Minibinder designs against a bacterial DUF3601 domain-containing protein

The surface covered by this 71-residue minibinder ran from a loop near the target's N-terminus, across a group of strands, to neighbouring loops bearing tyrosines. The target was a bacterial DUF3601 domain-containing protein, or possibly one domain of it. All structures and binding outcomes described here were computed, not measured.

Target sequence: MAGDDPGRPAGLDDEYRHLRQGSRYRVVRAFVDYDWITHPIGEVWVFEGSHFVPYHDGLSLFVVIDGRSRQVRLQASAAEQAHIIDAFDKYLVPCDGRG

Starting binder: MSEKELRELVERHLQVYFDKVRKKEGISKEEQERLKQEALEEILANGGNANVRFEKNGLTFWPPVQLPRQN

Structure prediction before any mutation:
């Protein structure tokens, strides 16, 4: 991480399911992503955008967490994270401007 | 996975990403190819699982590459 965040990555889609670029969301049901990283209840995301790789069912969510840009990876298969993606509005809910 | 198979998979991910960047940002095909090759070499040097993020010409590039994971 640099002292200056380089900004929103180029080439992203602005929306994914209920998530909208620039809006804030709070995790209300914990989950583990494709990189084995746990996203605990209370974690706050500023959603920056998404990218989907259809030939691998790979979903990348670009977010800011605690002021740091992160890429959250999920794979949309039943063996992986389909159950999270299919019910995503049960995991992440809109929150106000307080993080 | 062989070195050839890894390169081809990463190239496909990068092609999808940089095609979208070109559509959205209007970079030339020459610049797209140069950026793609830079990203490809960096990712391959790190075994295919490194996140490559770089800035060029006022833009941030963070190509998402999601390789098959072993259970």
């Amino acid at each position: 991480m640099a002292g200056d965040d380089p900004g929103r990555p180029a080439g992203l889609d602005d929306e994914y399911r209920h998530l909208r670029q620039g809006s804030r969301y709070r995790v209300v049901r914990a989950f583990v992503d494709y990189d084995w990283i746990t996203h605990p209840i209370g974690e706050v995301w500023v959603f920056e955008g998404s990218h989907f790789v259809p030939y691998h069912d790979g979903l990348s969510l670009f977010v800011v967490i605690d002021g740091r840009s992160r890429q959250v990876r999920l794979q949309a298969s039943a063996a992986e994270q389909a159950h999270i993606i299919d019910a995503f509005d049960k995991y992440l809910v809109p929150c106000d401007g307080r993080g | 996975m062989s070195e050839k198979e890894l390169r081809e998979l990463v190239e496909r991910h990068l092609q999808v990403y940089f095609d979208k960047v070109r559509k959205k940002e209007g970079i030339s095909k020459e610049e797209q190819e140069r950026l793609k090759q830079e990203a490809l070499e960096e990712i391959l040097a790190n075994g295919g699982n490194a996140n490559v993020r770089f800035e060029k010409n006022g833009l941030t590039f963070w190509p998402p590459v999601q390789l098959p994971r072993q259970n």

At the start, the binder's first helix lay along target Ala10, His51 and Tyr55, and its second strand ran beside target Pro9 and Ala10. Its C-terminal loop reached across target Phe62 to Tyr34 and Trp36. Each variant was made from the current lead, initially this design, and compared with it. All swaps were in the binder and were carried forward only where stated.

Variant 1. H13L with R69V was predicted to bind much more weakly. Binder His13, in the first helix, had hydrogen-bonded to target Tyr55. Arg69, in the C-terminal loop, had rested on target Tyr34 and Trp36 and formed a salt bridge with Glu80. Both replacements lacked polar groups, and no reliable binding pose emerged, but the loss could not be assigned to either alone.

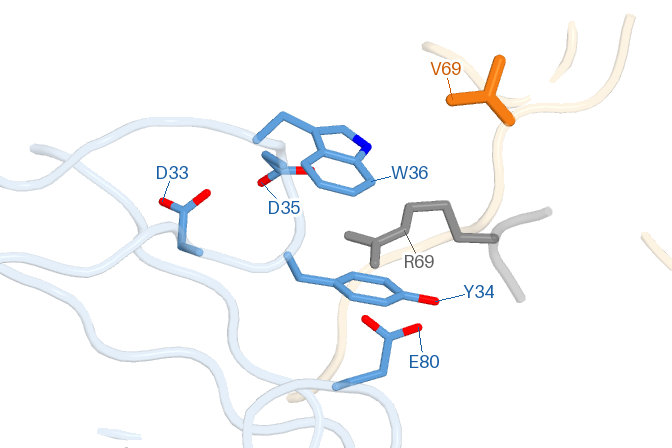
R69V overlaid on the earlier design's pose, with the old side chain gray, the new one orange, and target residues including Tyr34, Trp36 and Glu80 blue. In every panel, a dashed line is a polar contact in that particular model; some don't hold up in repeat predictions, and the text doesn't count them.

Variant 2. Q66E had a strongly negative predicted effect. Binder Gln66, in the C-terminal loop, had sat against target Tyr34 and Gly58, whereas the variant could not be placed with confidence. Glutamate keeps glutamine's shape but is charged and cannot donate hydrogen bonds, suggesting that the neutral amide mattered.

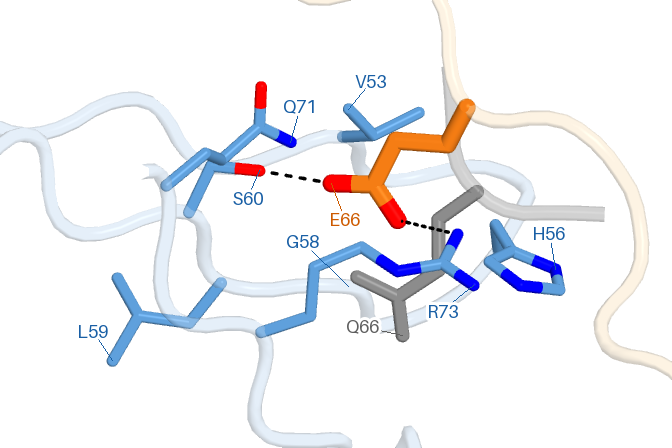
Q66E with target His56, Gly58, Gln71 and Arg73.

Variant 3. H13D with E42K improved the modelled interface, and the pair was carried forward. Binder Asp13 only grazed target Val53, giving up histidine's bonds to Tyr55, and position 42, in the second helix, had no stable target contact before or after. Elsewhere, binder Lys20 gained a hydrogen bond to target His51 and Tyr17 reached target Gly11, while contacts with target Pro6 were lost. The binder may have settled differently, but neither swap could be credited alone.

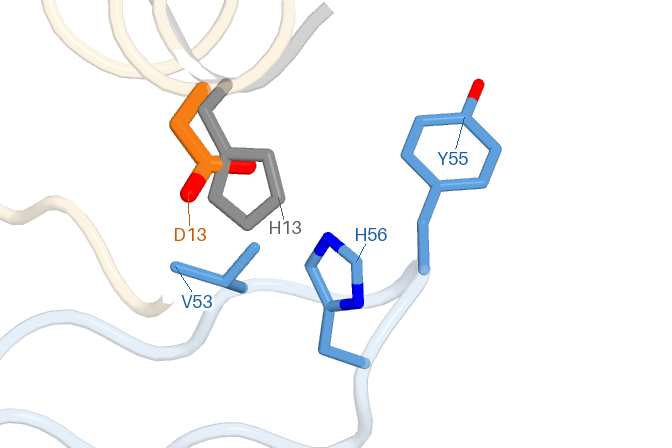
H13D with target Val53, Tyr55 and His56.

Variant 4. W62F was expected to enhance affinity and joined the current lead. In the binder's C-terminal loop, Trp62 had lain against target Glu48, Phe62 and Ser69. Phenylalanine kept the contact with target Phe62 and exchanged the polar neighbours for Pro9 and Leu12, so the smaller ring probably fitted this hydrophobic patch better. Binder Arg12 also gained a hydrogen bond to target Tyr55, and Asp13 one to target His56.

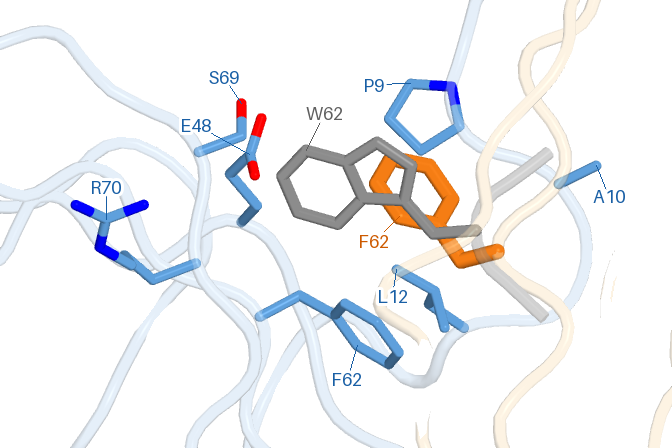
W62F with target Pro9, Leu12, Glu48 and Phe62.

Variant 5. With Q66F, the modelled interface deteriorated sharply, leaving no dependable pose. Binder Gln66 had by then been lying against target Tyr34, Gly58 and Arg73. An aromatic ring can stack on tyrosine or arginine, but this site apparently preferred a polar amide.

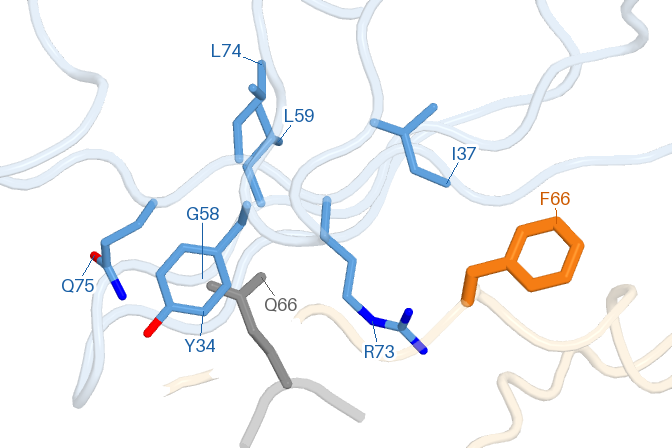
Q66F overlaid on the earlier pose, with target Tyr34, Gly58 and Arg73.

Variant 6. T60M was predicted to bind far more weakly. Binder Thr60, in the second strand, had hydrogen-bonded to the backbone of target Gly7 and paired backbone to backbone with Arg8 and Ala10. The variant had no convincing placement. Methionine lacks threonine's hydroxyl and its strand-favouring branched shape, and either loss may have loosened the pairing.

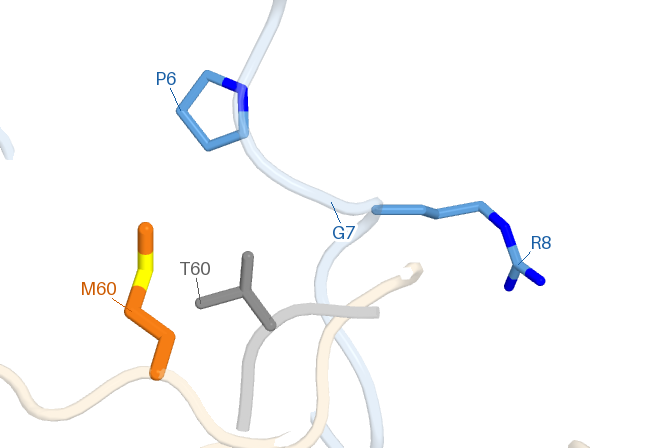
T60M overlaid on the earlier pose, with target Pro6, Gly7 and Arg8.

Variant 7. E55D was expected to reduce affinity greatly, and its pose was uncertain. Binder Glu55, in the first strand, had only brushed target Pro6 and Gly7, so the contacts did not explain why a shorter side chain of the same charge cost so much.

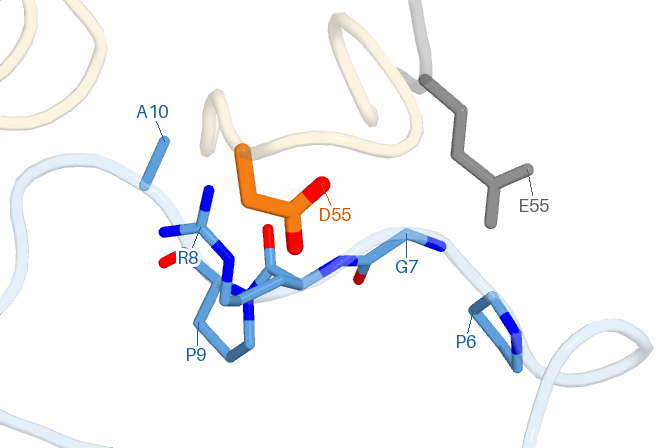
E55D overlaid on the earlier pose, with target Pro6 through Ala10.

Variant 8. For R12K, the predicted effect was strongly negative, with no trustworthy pose. Binder Arg12, in the first helix, had lain against target Tyr55 and hydrogen-bonded to it through both backbone and side chain. Lysine kept the charge, so arginine's flat guanidinium group, with its several donors, may have been what counted.

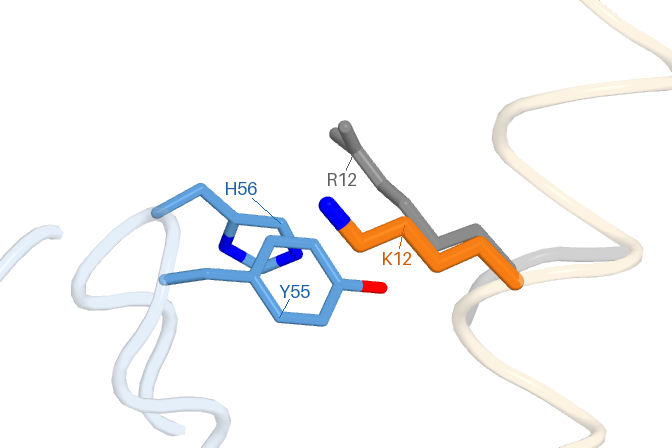
R12K overlaid on the earlier pose, with target Tyr55 and His56.

Variant 9. D13L made the modelled interface deteriorate severely, and no clear pose remained. In the current lead, binder Asp13 hydrogen-bonded to target Tyr55 and His56. Leucine's side chain can make no such bonds. Since histidine had also bonded to Tyr55 from here, the position seemed to call for a polar group.

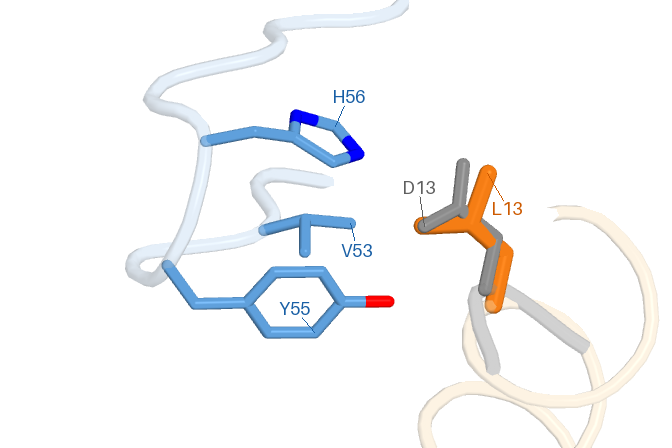
D13L overlaid on the earlier pose, with target Val53, Tyr55 and His56.

Variant 10. G58K was predicted to weaken binding greatly. Binder Gly58, in the loop before the second strand, had made a backbone hydrogen bond with the backbone of target Arg8. The variant could not be reliably positioned. Glycine permits turns that strain other residues, so lysine may have distorted this one.

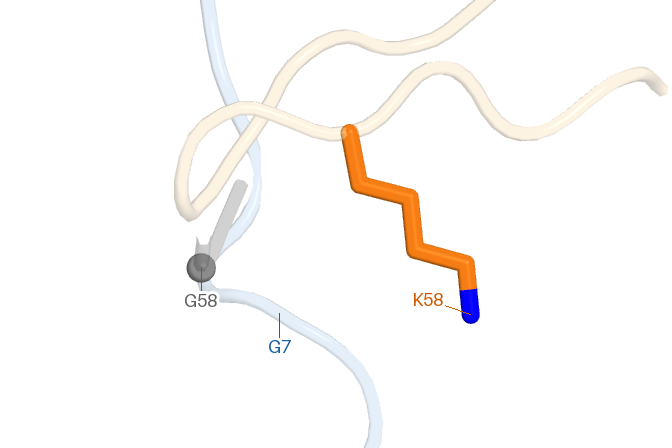
G58K overlaid on the earlier pose, with target Gly7.

Variant 11. Q66M was expected to reduce affinity steeply and gave no settled pose. Methionine resembles glutamine in length and flexibility, so its apparent mismatch with target Tyr34, Gly58 and Arg73 pointed to polarity mattering beyond size.

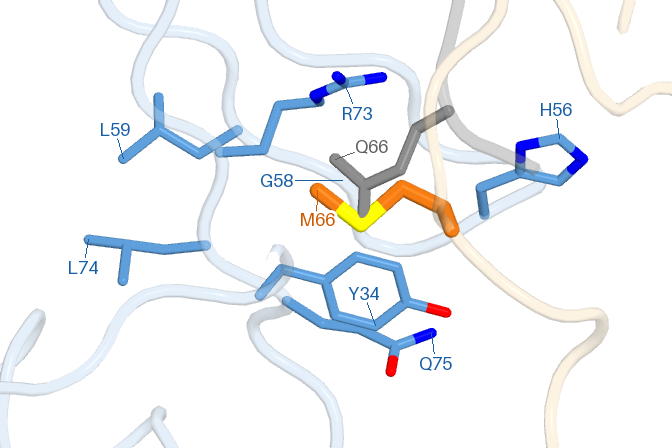
Q66M with target Tyr34, Gly58, Arg73 and Gln75.

Variant 12. V16A with Q66W was predicted to bind much more weakly, and the complex was poorly defined. Alanine trimmed binder Val16, which had rested on target Tyr55 from the first helix, while tryptophan added bulk beside target Tyr34, Gly58 and Arg73. This variant could not separate their effects.

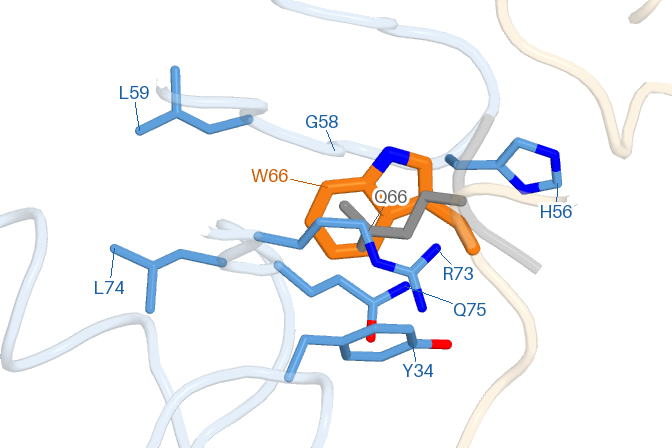
Q66W with target Tyr34, Gly58, Arg73 and Gln75.

Variant 13. N49Q had a large negative predicted effect, leaving the pose in doubt. Binder Asn49, in the loop after the second helix, had touched target Arg73 and bonded to it through its own backbone. Glutamine keeps that backbone and the amide, so the contacts offered little explanation, although asparagine may better support the loop's shape.

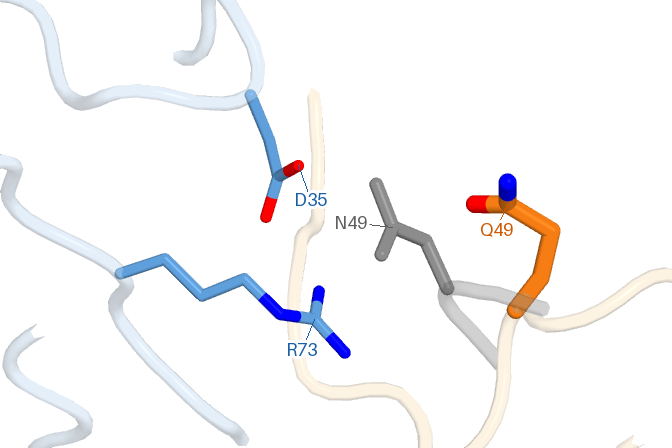
N49Q overlaid on the earlier pose, with target Asp35 and Arg73.

Variant 14. With E55L, the modelled interface deteriorated badly and no firm pose was found. Both an acidic and a hydrophobic replacement had now been costly at binder position 55, which glutamate's marginal contact with target Pro6 and Gly7 did not account for.

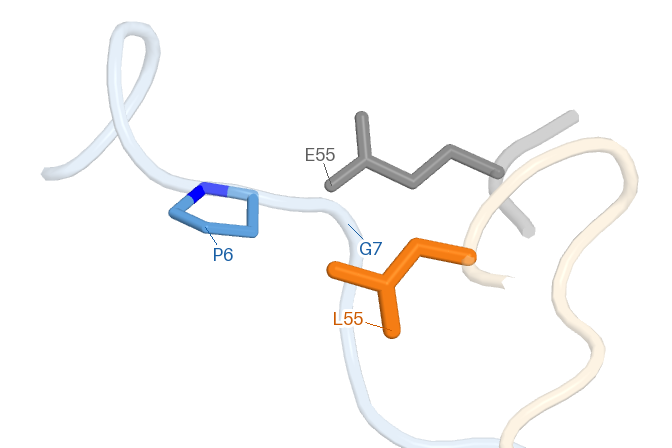
E55L overlaid on the earlier pose, with target Pro6 and Gly7.

Variant 15. E3K with Q66P was expected to reduce affinity greatly, and the binder's placement was unreliable. Binder Glu3, in the first helix, had no lasting target contact. Proline removed the amide beside target Tyr34 and Arg73 and restricted the backbone. It was the likelier cause, though it was not tested alone.

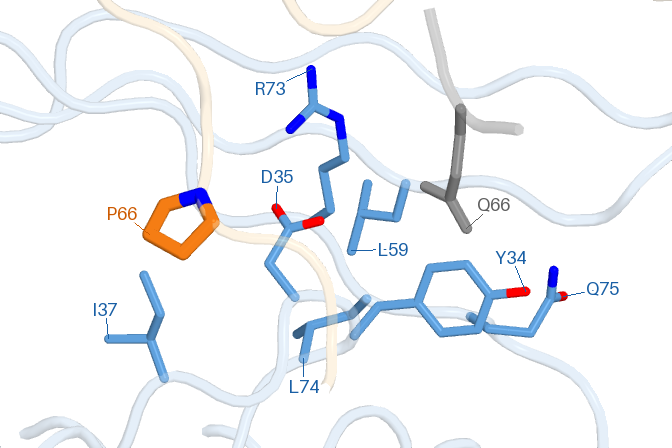
Q66P overlaid on the earlier pose, with target Tyr34, Arg73 and Gln75.

Variant 16. L59Y was predicted to bind more tightly and became the current lead. Binder Leu59, in the second strand, had rested on target Arg8 and Ala10, yet tyrosine only skimmed Ala10, so any benefit was probably indirect. Binder Thr60 gained contact with target Pro9, Lys24 with Gly11, and Arg53 bonded to the target's Gly7 backbone. Binder Glu25 lost its salt bridge to target Arg8, and Asn49 left target Arg73.

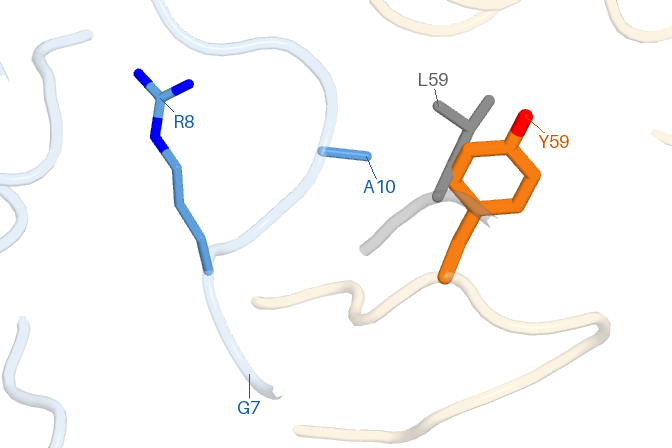
L59Y with target Gly7, Arg8 and Ala10.

Variant 17. The predicted effect of Q66L was strongly negative. In the current lead, binder Gln66 touched target Tyr34 and hydrogen-bonded to Gln75 and the Leu74 backbone. Leucine lay against target Tyr34, His56, Gly58 and Arg73 but lost those bonds, and binder Arg12 and Asp13 lost bonds to target Tyr55. Nonpolar packing apparently could not replace the amide.

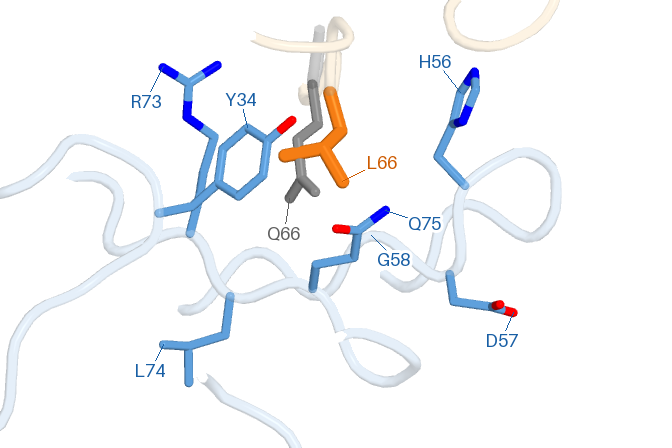
Q66L with target Tyr34, His56, Arg73, Leu74 and Gln75.

Variant 18. Q66W, this time alone, was predicted to bind far more weakly. Tryptophan spread over a broad target patch including Tyr34, Val53, Leu59 and Arg73, and bonded to His56 and Ser60. However, glutamine's bonds to target Leu74 and Gln75 disappeared, as did those from binder Ala50 and Asn51 to target Arg73. The ring probably won its extra contact by displacing better interactions.

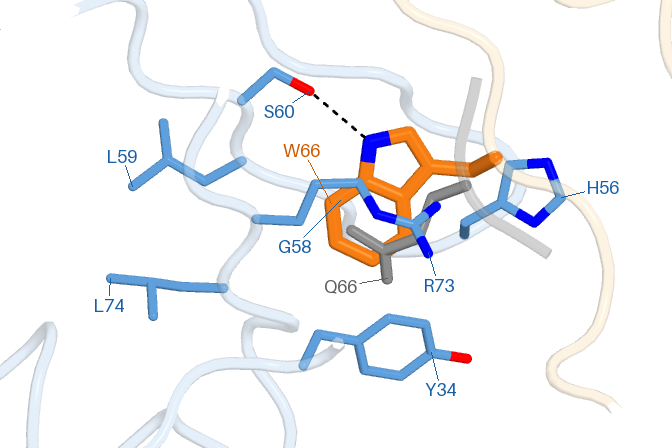
Q66W with target Tyr34, His56, Ser60 and Arg73.

Variant 19. P64Y caused the modelled interface to deteriorate greatly, with no credible pose. Binder Pro64, in the C-terminal loop, had nestled against target His51 and Phe62. Tyrosine may have been too large for that space, or may have freed a loop that proline held in shape.

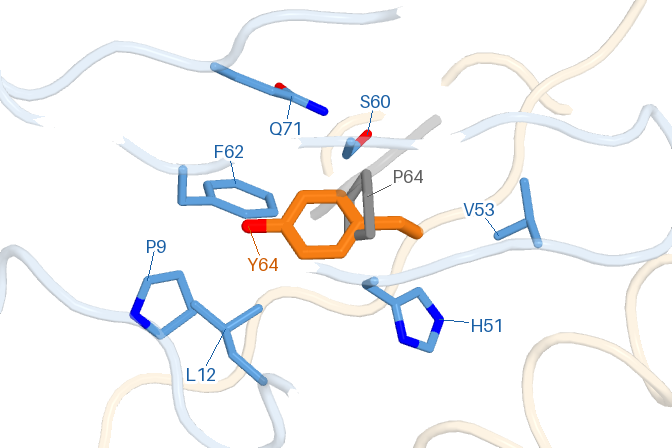
P64Y overlaid on the earlier pose, with target His51, Val53 and Phe62.

The best design overall was variant 16, carrying H13D, E42K, L59Y and W62F. It was predicted to bind much more tightly than the start, with a confidently modelled interface.

Final binder: MSEKELRELVERDLQVYFDKVRKKEGISKEEQERLKQEALEKILANGGNANVRFEKNGYTFFPPVQLPRQN

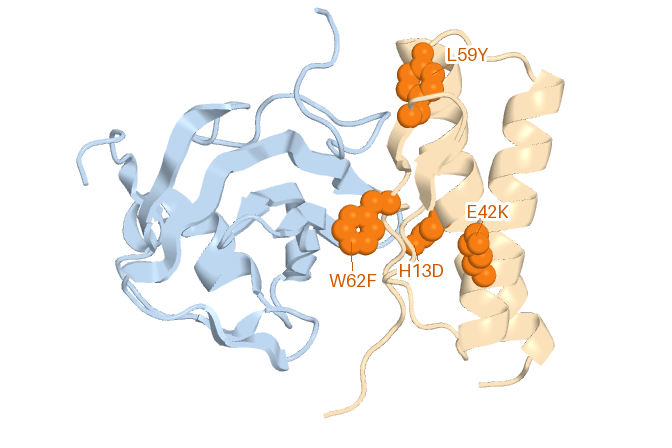
The final complex, with the target pale blue, the binder pale orange and the side chains that differ from the start as orange spheres.

On the binder's first helix, the predictions favoured arginine at 12 and a hydrogen-bonding side chain at 13, facing target Tyr55 and His56. Along the target's N-terminal loop, they favoured binder Gly58, Tyr59 and Thr60, with the last pairing to the backbone of target Ala10. The hydrophobic patch around target Pro9 and Phe62 was best served by phenylalanine at binder position 62 and compact proline at 64. Beside target Tyr34, Leu74 and Gln75, binder position 66 favoured glutamine's neutral amide over every alternative tried. Binder Tyr17 on target Ala10 and Arg69 on target Tyr34, Trp36 and Glu80 also carried the modelled interface, though neither was tested alone.

The predictions argued against nonpolar replacements at binder positions 13, 60 and 66, and against bulk at 58 or 64. They also discouraged seemingly conservative swaps at Arg12, Asn49 and Glu55, even where direct contact with the target was sparse.